Interviewer: The target is a CdiI immunity protein domain-containing protein from Bacteroidota.

Target sequence: MKLSEKYPEEYFNHWIAMFCANNSEFNNDAIIEQIEMYKSFEGEEEFSELKAELNSIIENDDLDKFIEIGKNFGWKEIKTDDLINMTQIIRKE

Starting nanobody, numbered sequentially: DVQLVESGGGLVQPGGSLRLSCAASESIAGINTMAWYRQGPGEQRELVAVINSGGKILYADSVKGRFTISRDNAKNMVYLLMSNLRPEDTAVYYCNRKTRGPWGQGTQVTVSS

A model of the two together, with the target as the first chain:
Amino acid sequence: MKLSEKYPEEYFNHWIAMFCANNSEFNNDAIIEQIEMYKSFEGEEEFSELKAELNSIIENDDLDKFIEIGKNFGWKEIKTDDLINMTQIIRKE
Amino acid sequence: DVQLVESGGGLVQPGGSLRLSCAASESIAGINTMAWYRQGPGEQRELVAVINSGGKILYADSVKGRFTISRDNAKNMVYLLMSNLRPEDTAVYYCNRKTRGPWGQGTQVTVSS
Repeated sequence: MKLSEKYPEEYFNHWIAMFCANNSEFNNDAIIEQIEMYKSFEGEEEFSELKAELNSIIENDDLDKFIEIGKNFGWKEIKTDDLINMTQIIRKE
Repeated sequence: DVQLVESGGGLVQPGGSLRLSCAASESIAGINTMAWYRQGPGEQRELVAVINSGGKILYADSVKGRFTISRDNAKNMVYLLMSNLRPEDTAVYYCNRKTRGPWGQGTQVTVSS
């Protein structure tokens, strides 16, 4: 199945790809620093779309789908707790 | 949507260099983020380098100091200059606008002694 047919919104994919390129752990400090880098690189509008996508994932209980997407982009293991923690931190910004 | 075609891959010895090219079917001047990804045998696809319209660049830690991404908006091209290649760099390399599908065929880079 093509990615575009399964994932019409791909903000999380880009976030995970950038995060995993330079980080080996999902700690709070790394997430906060990544938010500032992401805003600087992509802009505030793209960050707002990322937040909206993550909120939708949580509301629709789609975590397993987005964990599987993250694993496709070079991160060997993303746990549900990691995604929840990331989302909480991203939403505060 | 913009079609992206990768080329320039090949077989090289460790320590060698290659320049990959990504040709776009339309102007890239209005596209903010352009990126290179790679996928090795049995591996997941990983980000290699990203360049935005303002010229900001991000490299994966695994390639910092060895790879250089650039873009030429006038030619609708994105490049990846790879130096000091290692067997671990063996992969199919893909160009994309972030992670938007569909992905192209990629270009194979094989680093072998």

Designer: None of these binders has been made or tested; all structures and binding effects are predictions.

Interviewer: Binder T33 in CDR1 hydrogen-bonds to target E42, while K98 in CDR3 rests against target H14 and salt-bridges to E46. Do T33→L and K98→E reduce predicted affinity?

Designer: Yes, sharply. No reliable binding pose emerges. Leucine cannot keep the hydrogen bond and glutamate may repel target E46, though either edit could be responsible.

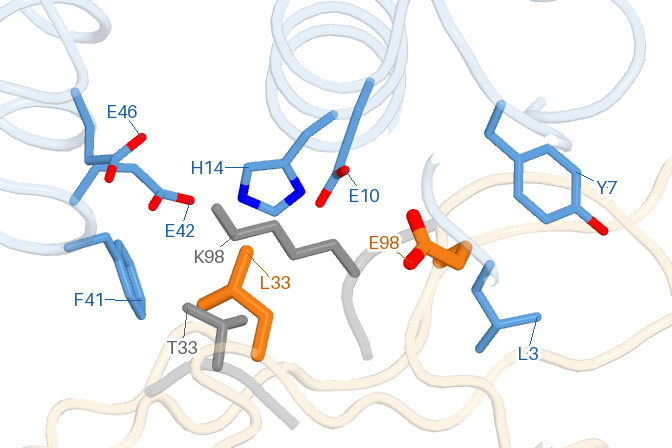
T33→L and K98→E near target H14, E42 and E46, with old side chains gray, new ones orange and target residues blue. Only one of the repeated predictions is pictured each time, with dashes for its possible hydrogen bonds; the discussion ignores those that don't recur across predictions.

Interviewer: Are T33→I and K98→F, at those same contacts, a gain or a loss?

Designer: Seemingly a large loss, with the pose again uncertain. Neither adds negative charge, so losing polar partners for the target's glutamates may be enough.

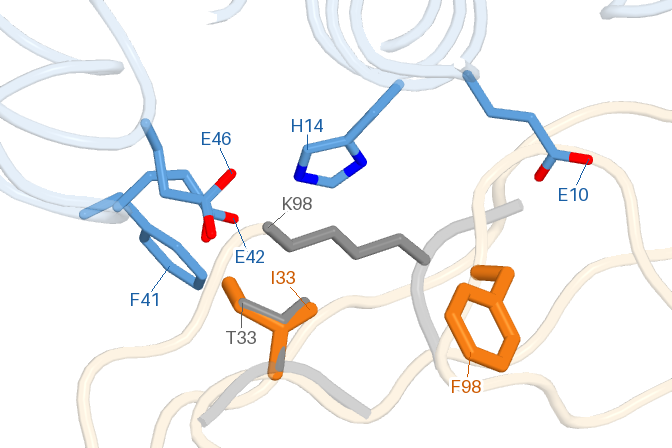
T33→I and K98→F, overlaid on the parent's pose, near target H14, E42 and E46.

Interviewer: Do K98→L and R100→H weaken or strengthen binding? Binder R100, also in CDR3, only grazes target E10.

Designer: They weaken predicted binding greatly, leaving no dependable pose. All three mutants remove binder K98, suggesting its charge matters, although none changes it alone.

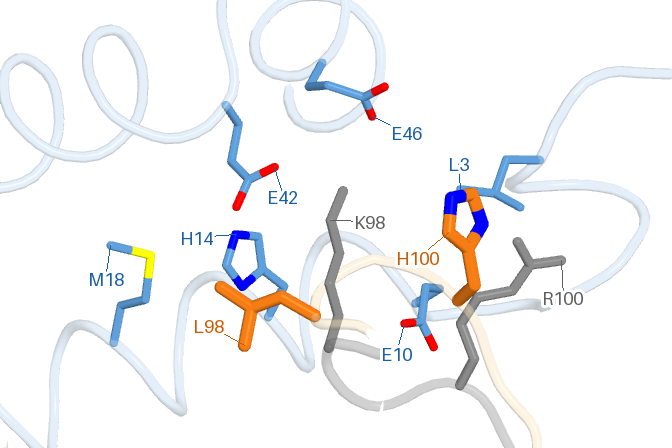
K98→L and R100→H near target E10, H14 and E46.

Interviewer: Binder G101 in CDR3 has no lasting target contact. Is G101→I harmful or helpful?

Designer: Neither, apparently. Isoleucine finds no steady partner either, so the parent sequence stays.

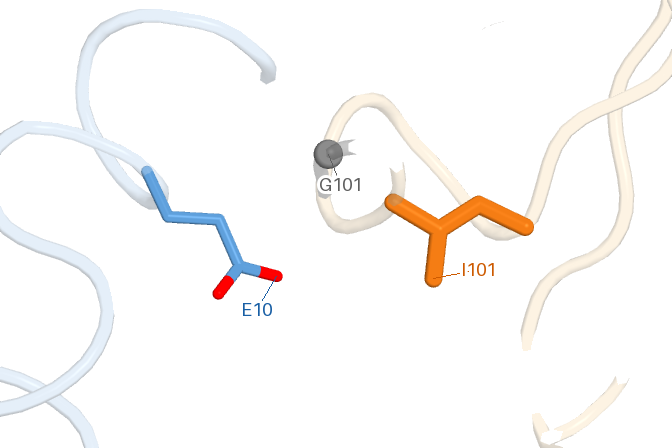
G101→I near target E10.

Interviewer: Binder K56 in CDR2 hydrogen-bonds to target S40 and leans on F41. Would K56→T bind less well than the parent sequence?

Designer: No, about as well in the model, and it is not kept. Threonine still touches target F41, so the lost hydrogen bond seems dispensable.

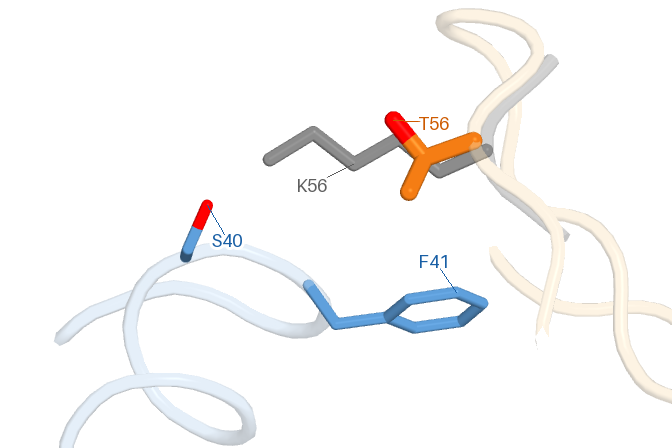
K56→T beside target S40 and F41.

Interviewer: Binder I51 in CDR2 just brushes target F41. Does I51→V hurt binding?

Designer: No, predicted binding is essentially unchanged. Valine, similarly branched, makes the same faint contact. Isoleucine stays.

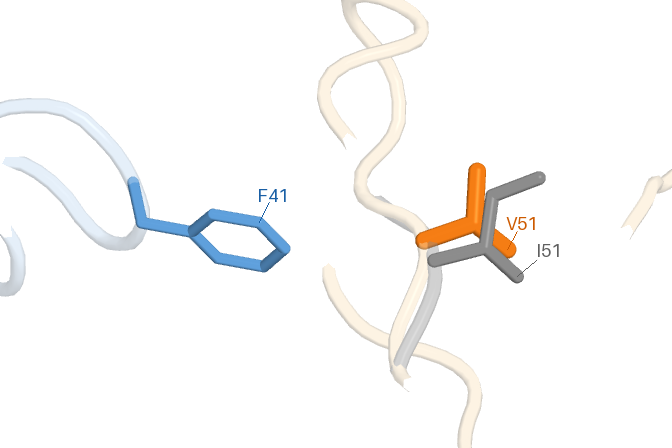
I51→V near target F41.

Interviewer: In CDR2, binder N52 lies against target F41 and hydrogen-bonds to its backbone, while Y59's backbone bonds to target N22. Do I51→F, N52→R and Y59→F reduce affinity?

Designer: Yes, the predicted drop is large, with no trustworthy pose. Bulkier residues at 51 and 52 may disrupt the fit around target F41, but no edit is isolated.

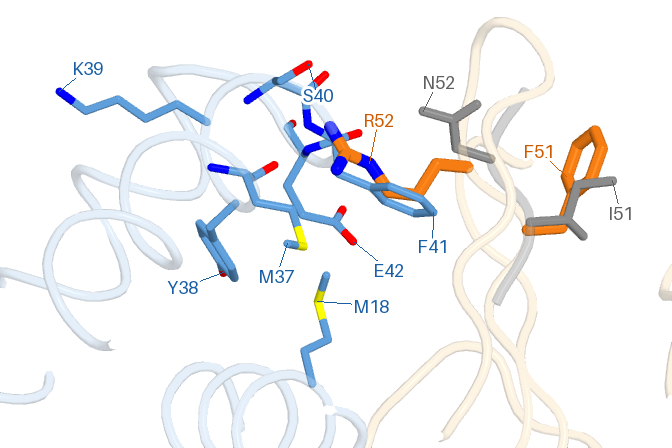
I51→F and N52→R, overlaid on the parent's pose, near target M37, F41 and E42.

Interviewer: Is Y59→R, at that backbone contact with target N22, a gain or a loss?

Designer: Seemingly a wash, and it is set aside. Arginine hardly reaches target N22, suggesting that bond contributes little.

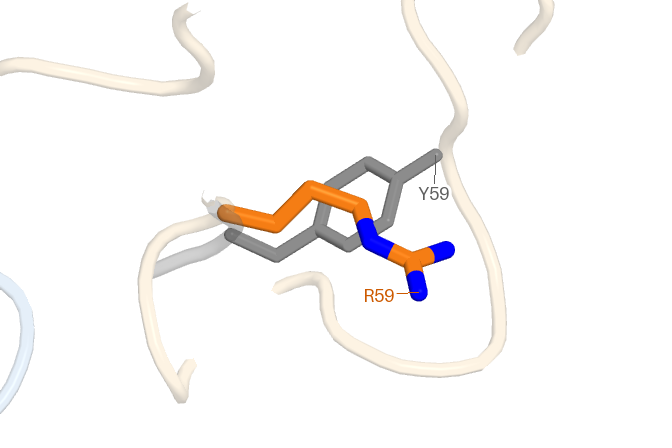
Y59→R, with no target residue close enough to show.

Interviewer: Binder L58 in CDR2 sits against target M37 and F41, and T99 in CDR3 against target N13 and F73. Do L58→R and T99→N weaken or strengthen binding?

Designer: They strengthen predicted binding, and this mutant becomes the parent sequence. Binder R58 keeps both contacts and adds a hydrogen bond to target N22, while N99 retains only F73. Elsewhere, binder N32 bonds to target F41's backbone and R100 pairs with target E46. Arginine's long stem and polar tip plausibly suit this mixed patch, though the edits share the credit.

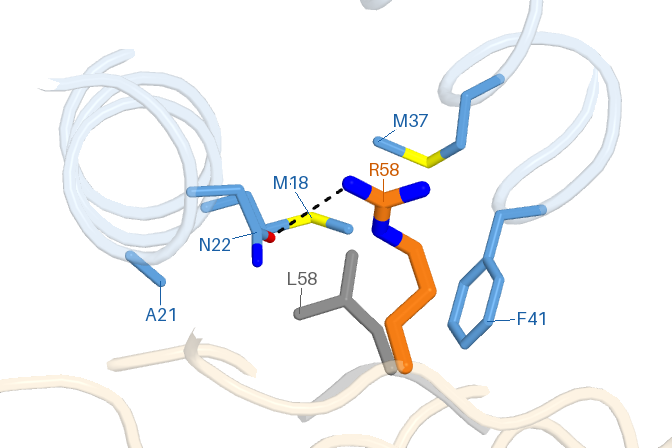
L58→R among target M18, N22, M37 and F41.

Interviewer: Binder V50 in CDR2 touches target F41, and R100 now salt-bridges to target E10 and E46. Are V50→P and R100→S harmful or helpful?

Designer: Very harmful, apparently, with no convincing pose. Reshaping CDR2 while removing those salt bridges may be too much for this parent sequence; neither edit can be blamed individually.

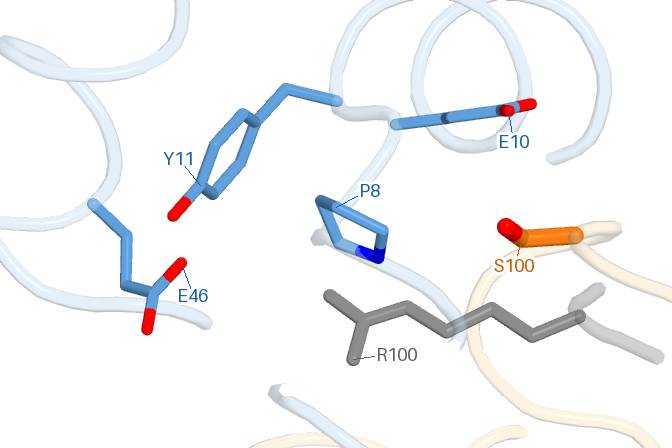
R100→S near target E10, Y11 and E46.

Interviewer: Binder T33 and N52 still bond to target E42 and F41, and G101 skims target Y7. Would T33→E, N52→R and G101→Q bind less well?

Designer: Yes, far less well by prediction, and the pose is unresolved. Glutamate could repel target E42, and arginine may again crowd F41.

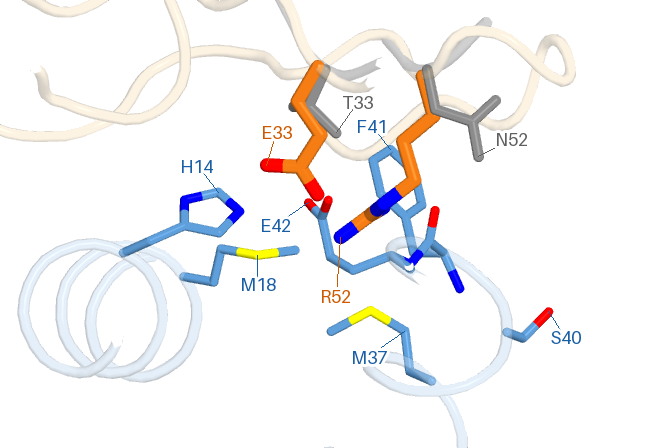
T33→E and N52→R, overlaid on the parent's pose, near target F41 and E42.

Interviewer: Binder V50 contacts target F41, Y59's backbone bonds to target N22, and N99 touches target F73. Do V50→P, Y59→Q and N99→S hurt binding?

Designer: No, they are predicted to help, and all carry forward. Binder P50 touches both M18 and F41 on the target, and Q59 keeps the backbone bond. S99 fits against target N13, H14 and F73, hydrogen-bonding to H14. Binder N32 switches to target E42's backbone, while salt bridges from binder K98 to E42 and R100 to E46 disappear. The snugger fit at 50 and 99 may outweigh those losses.

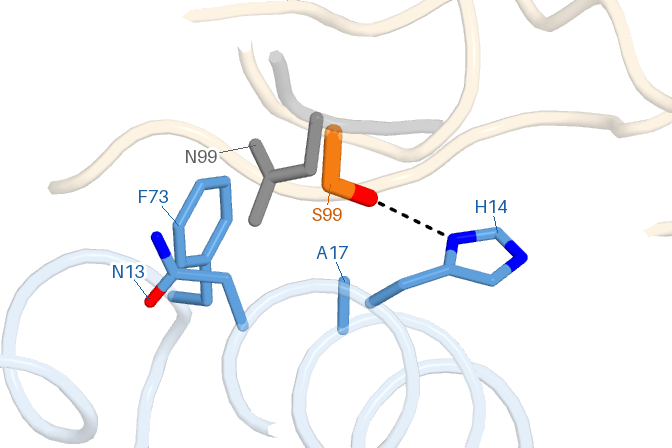
N99→S among target N13, H14, A17 and F73.

Interviewer: Binder I57 in CDR2 scarcely meets target F41, while R58 spans target N22, M37 and F41. Do I57→G and R58→N reduce affinity?

Designer: Yes, predicted affinity falls steeply, with no credible pose. Asparagine may cover that patch less well than leucine or arginine, and glycine may loosen the strand.

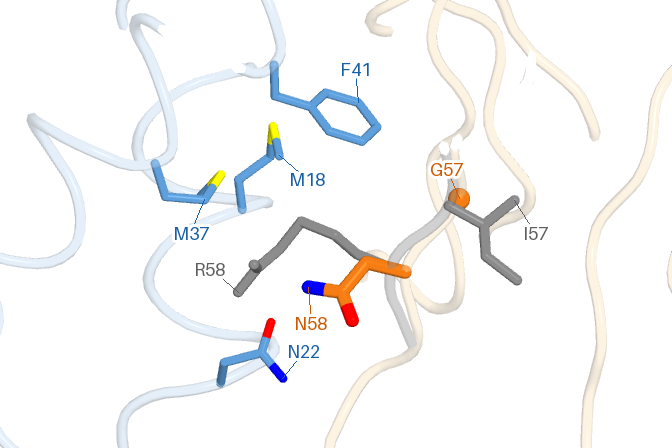
I57→G and R58→N, overlaid on the parent's pose, near target N22, M37 and F41.

Interviewer: Binder R100 now lies against target Y7 and E10, salt-bridging to E10. Is R100→S alone a gain or a loss?

Designer: Seemingly a gain, giving a new parent sequence. Serine still touches target E10. Binder D1 and V2 gain hydrogen bonds to target M1's backbone, and V2 meets target K2. The smaller residue may let the two N-termini settle together. P50 and S100 fared badly together earlier, so the intervening edits at 59 and 99 appear to matter.

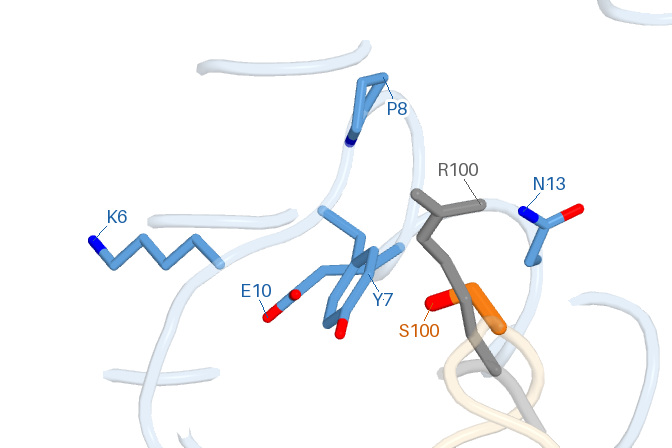
R100→S near target Y7, E10 and N13.

Interviewer: Binder I51 still only brushes target F41. Does I51→L weaken or strengthen binding?

Designer: It weakens predicted binding greatly. Leucine makes no steady contact, and binder V2 loses target M1, K2 and L3. Local contacts don't explain this; perhaps the branching shared by isoleucine and valine supports the nanobody's shape.

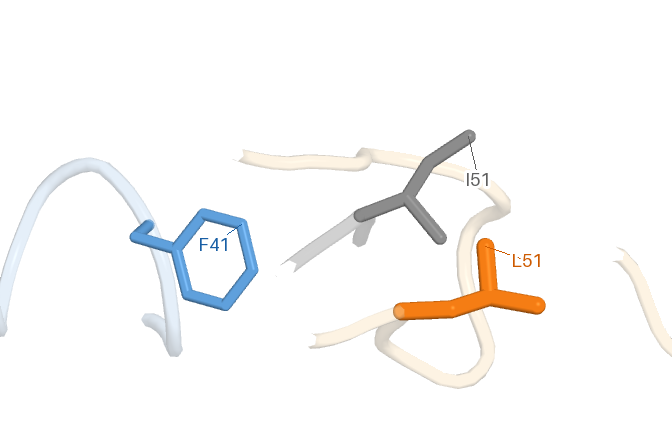
I51→L near target F41.

Interviewer: Binder N32 in CDR1 hydrogen-bonds to target E42, P50 touches target M18 and F41, and N52 bonds to F41's backbone. Are N32→D, P50→L and N52→H harmful or helpful?

Designer: Very harmful, apparently, leaving the pose in doubt. Aspartate may repel target E42, and the larger residues may crowd F41.

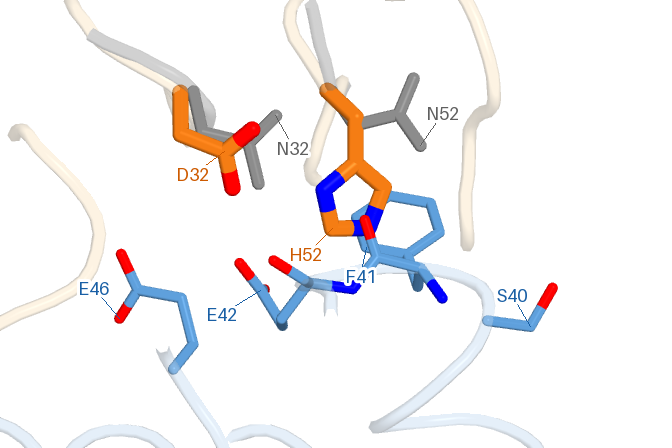
N32→D and N52→H, overlaid on the parent's pose, near target F41 and E42.

Interviewer: Which design is best overall?

Designer: The one carrying V50→P, L58→R, Y59→Q, T99→S and R100→S relative to the start. It is predicted to bind far better, with a confidently modelled interface.

Final sequence: DVQLVESGGGLVQPGGSLRLSCAASESIAGINTMAWYRQGPGEQRELVAPINSGGKIRQADSVKGRFTISRDNAKNMVYLLMSNLRPEDTAVYYCNRKSSGPWGQGTQVTVSS

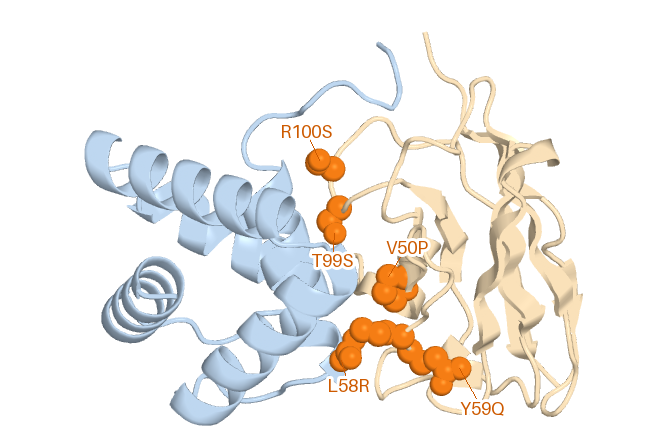
The final complex, target pale blue and binder pale orange, with changed side chains as orange spheres.

Interviewer: What does this target want from a binder?

Designer: The predictions favor close packing on target M18, M37 and F41, with a compact residue at binder 50, asparagine at 52 and a long side chain at 58, ideally reaching target N22. They favor neutral hydrogen-bond donors at binder 32 and 33 for target E42, and lysine at 98 for target E46. Small serines suit binder 99, beside target H14 and F73, and then 100, beside target E10. Unedited framework residues also carry the interface, with binder Q44 and R45 against target N72, L47 against A17 and M18, and D61 against N22.

They disfavor acidic residues facing the target's glutamates, bulk at binder 52 and shortening 58 to asparagine, although those lessons come from combined edits. Leucine at binder 51 is disfavored on its own.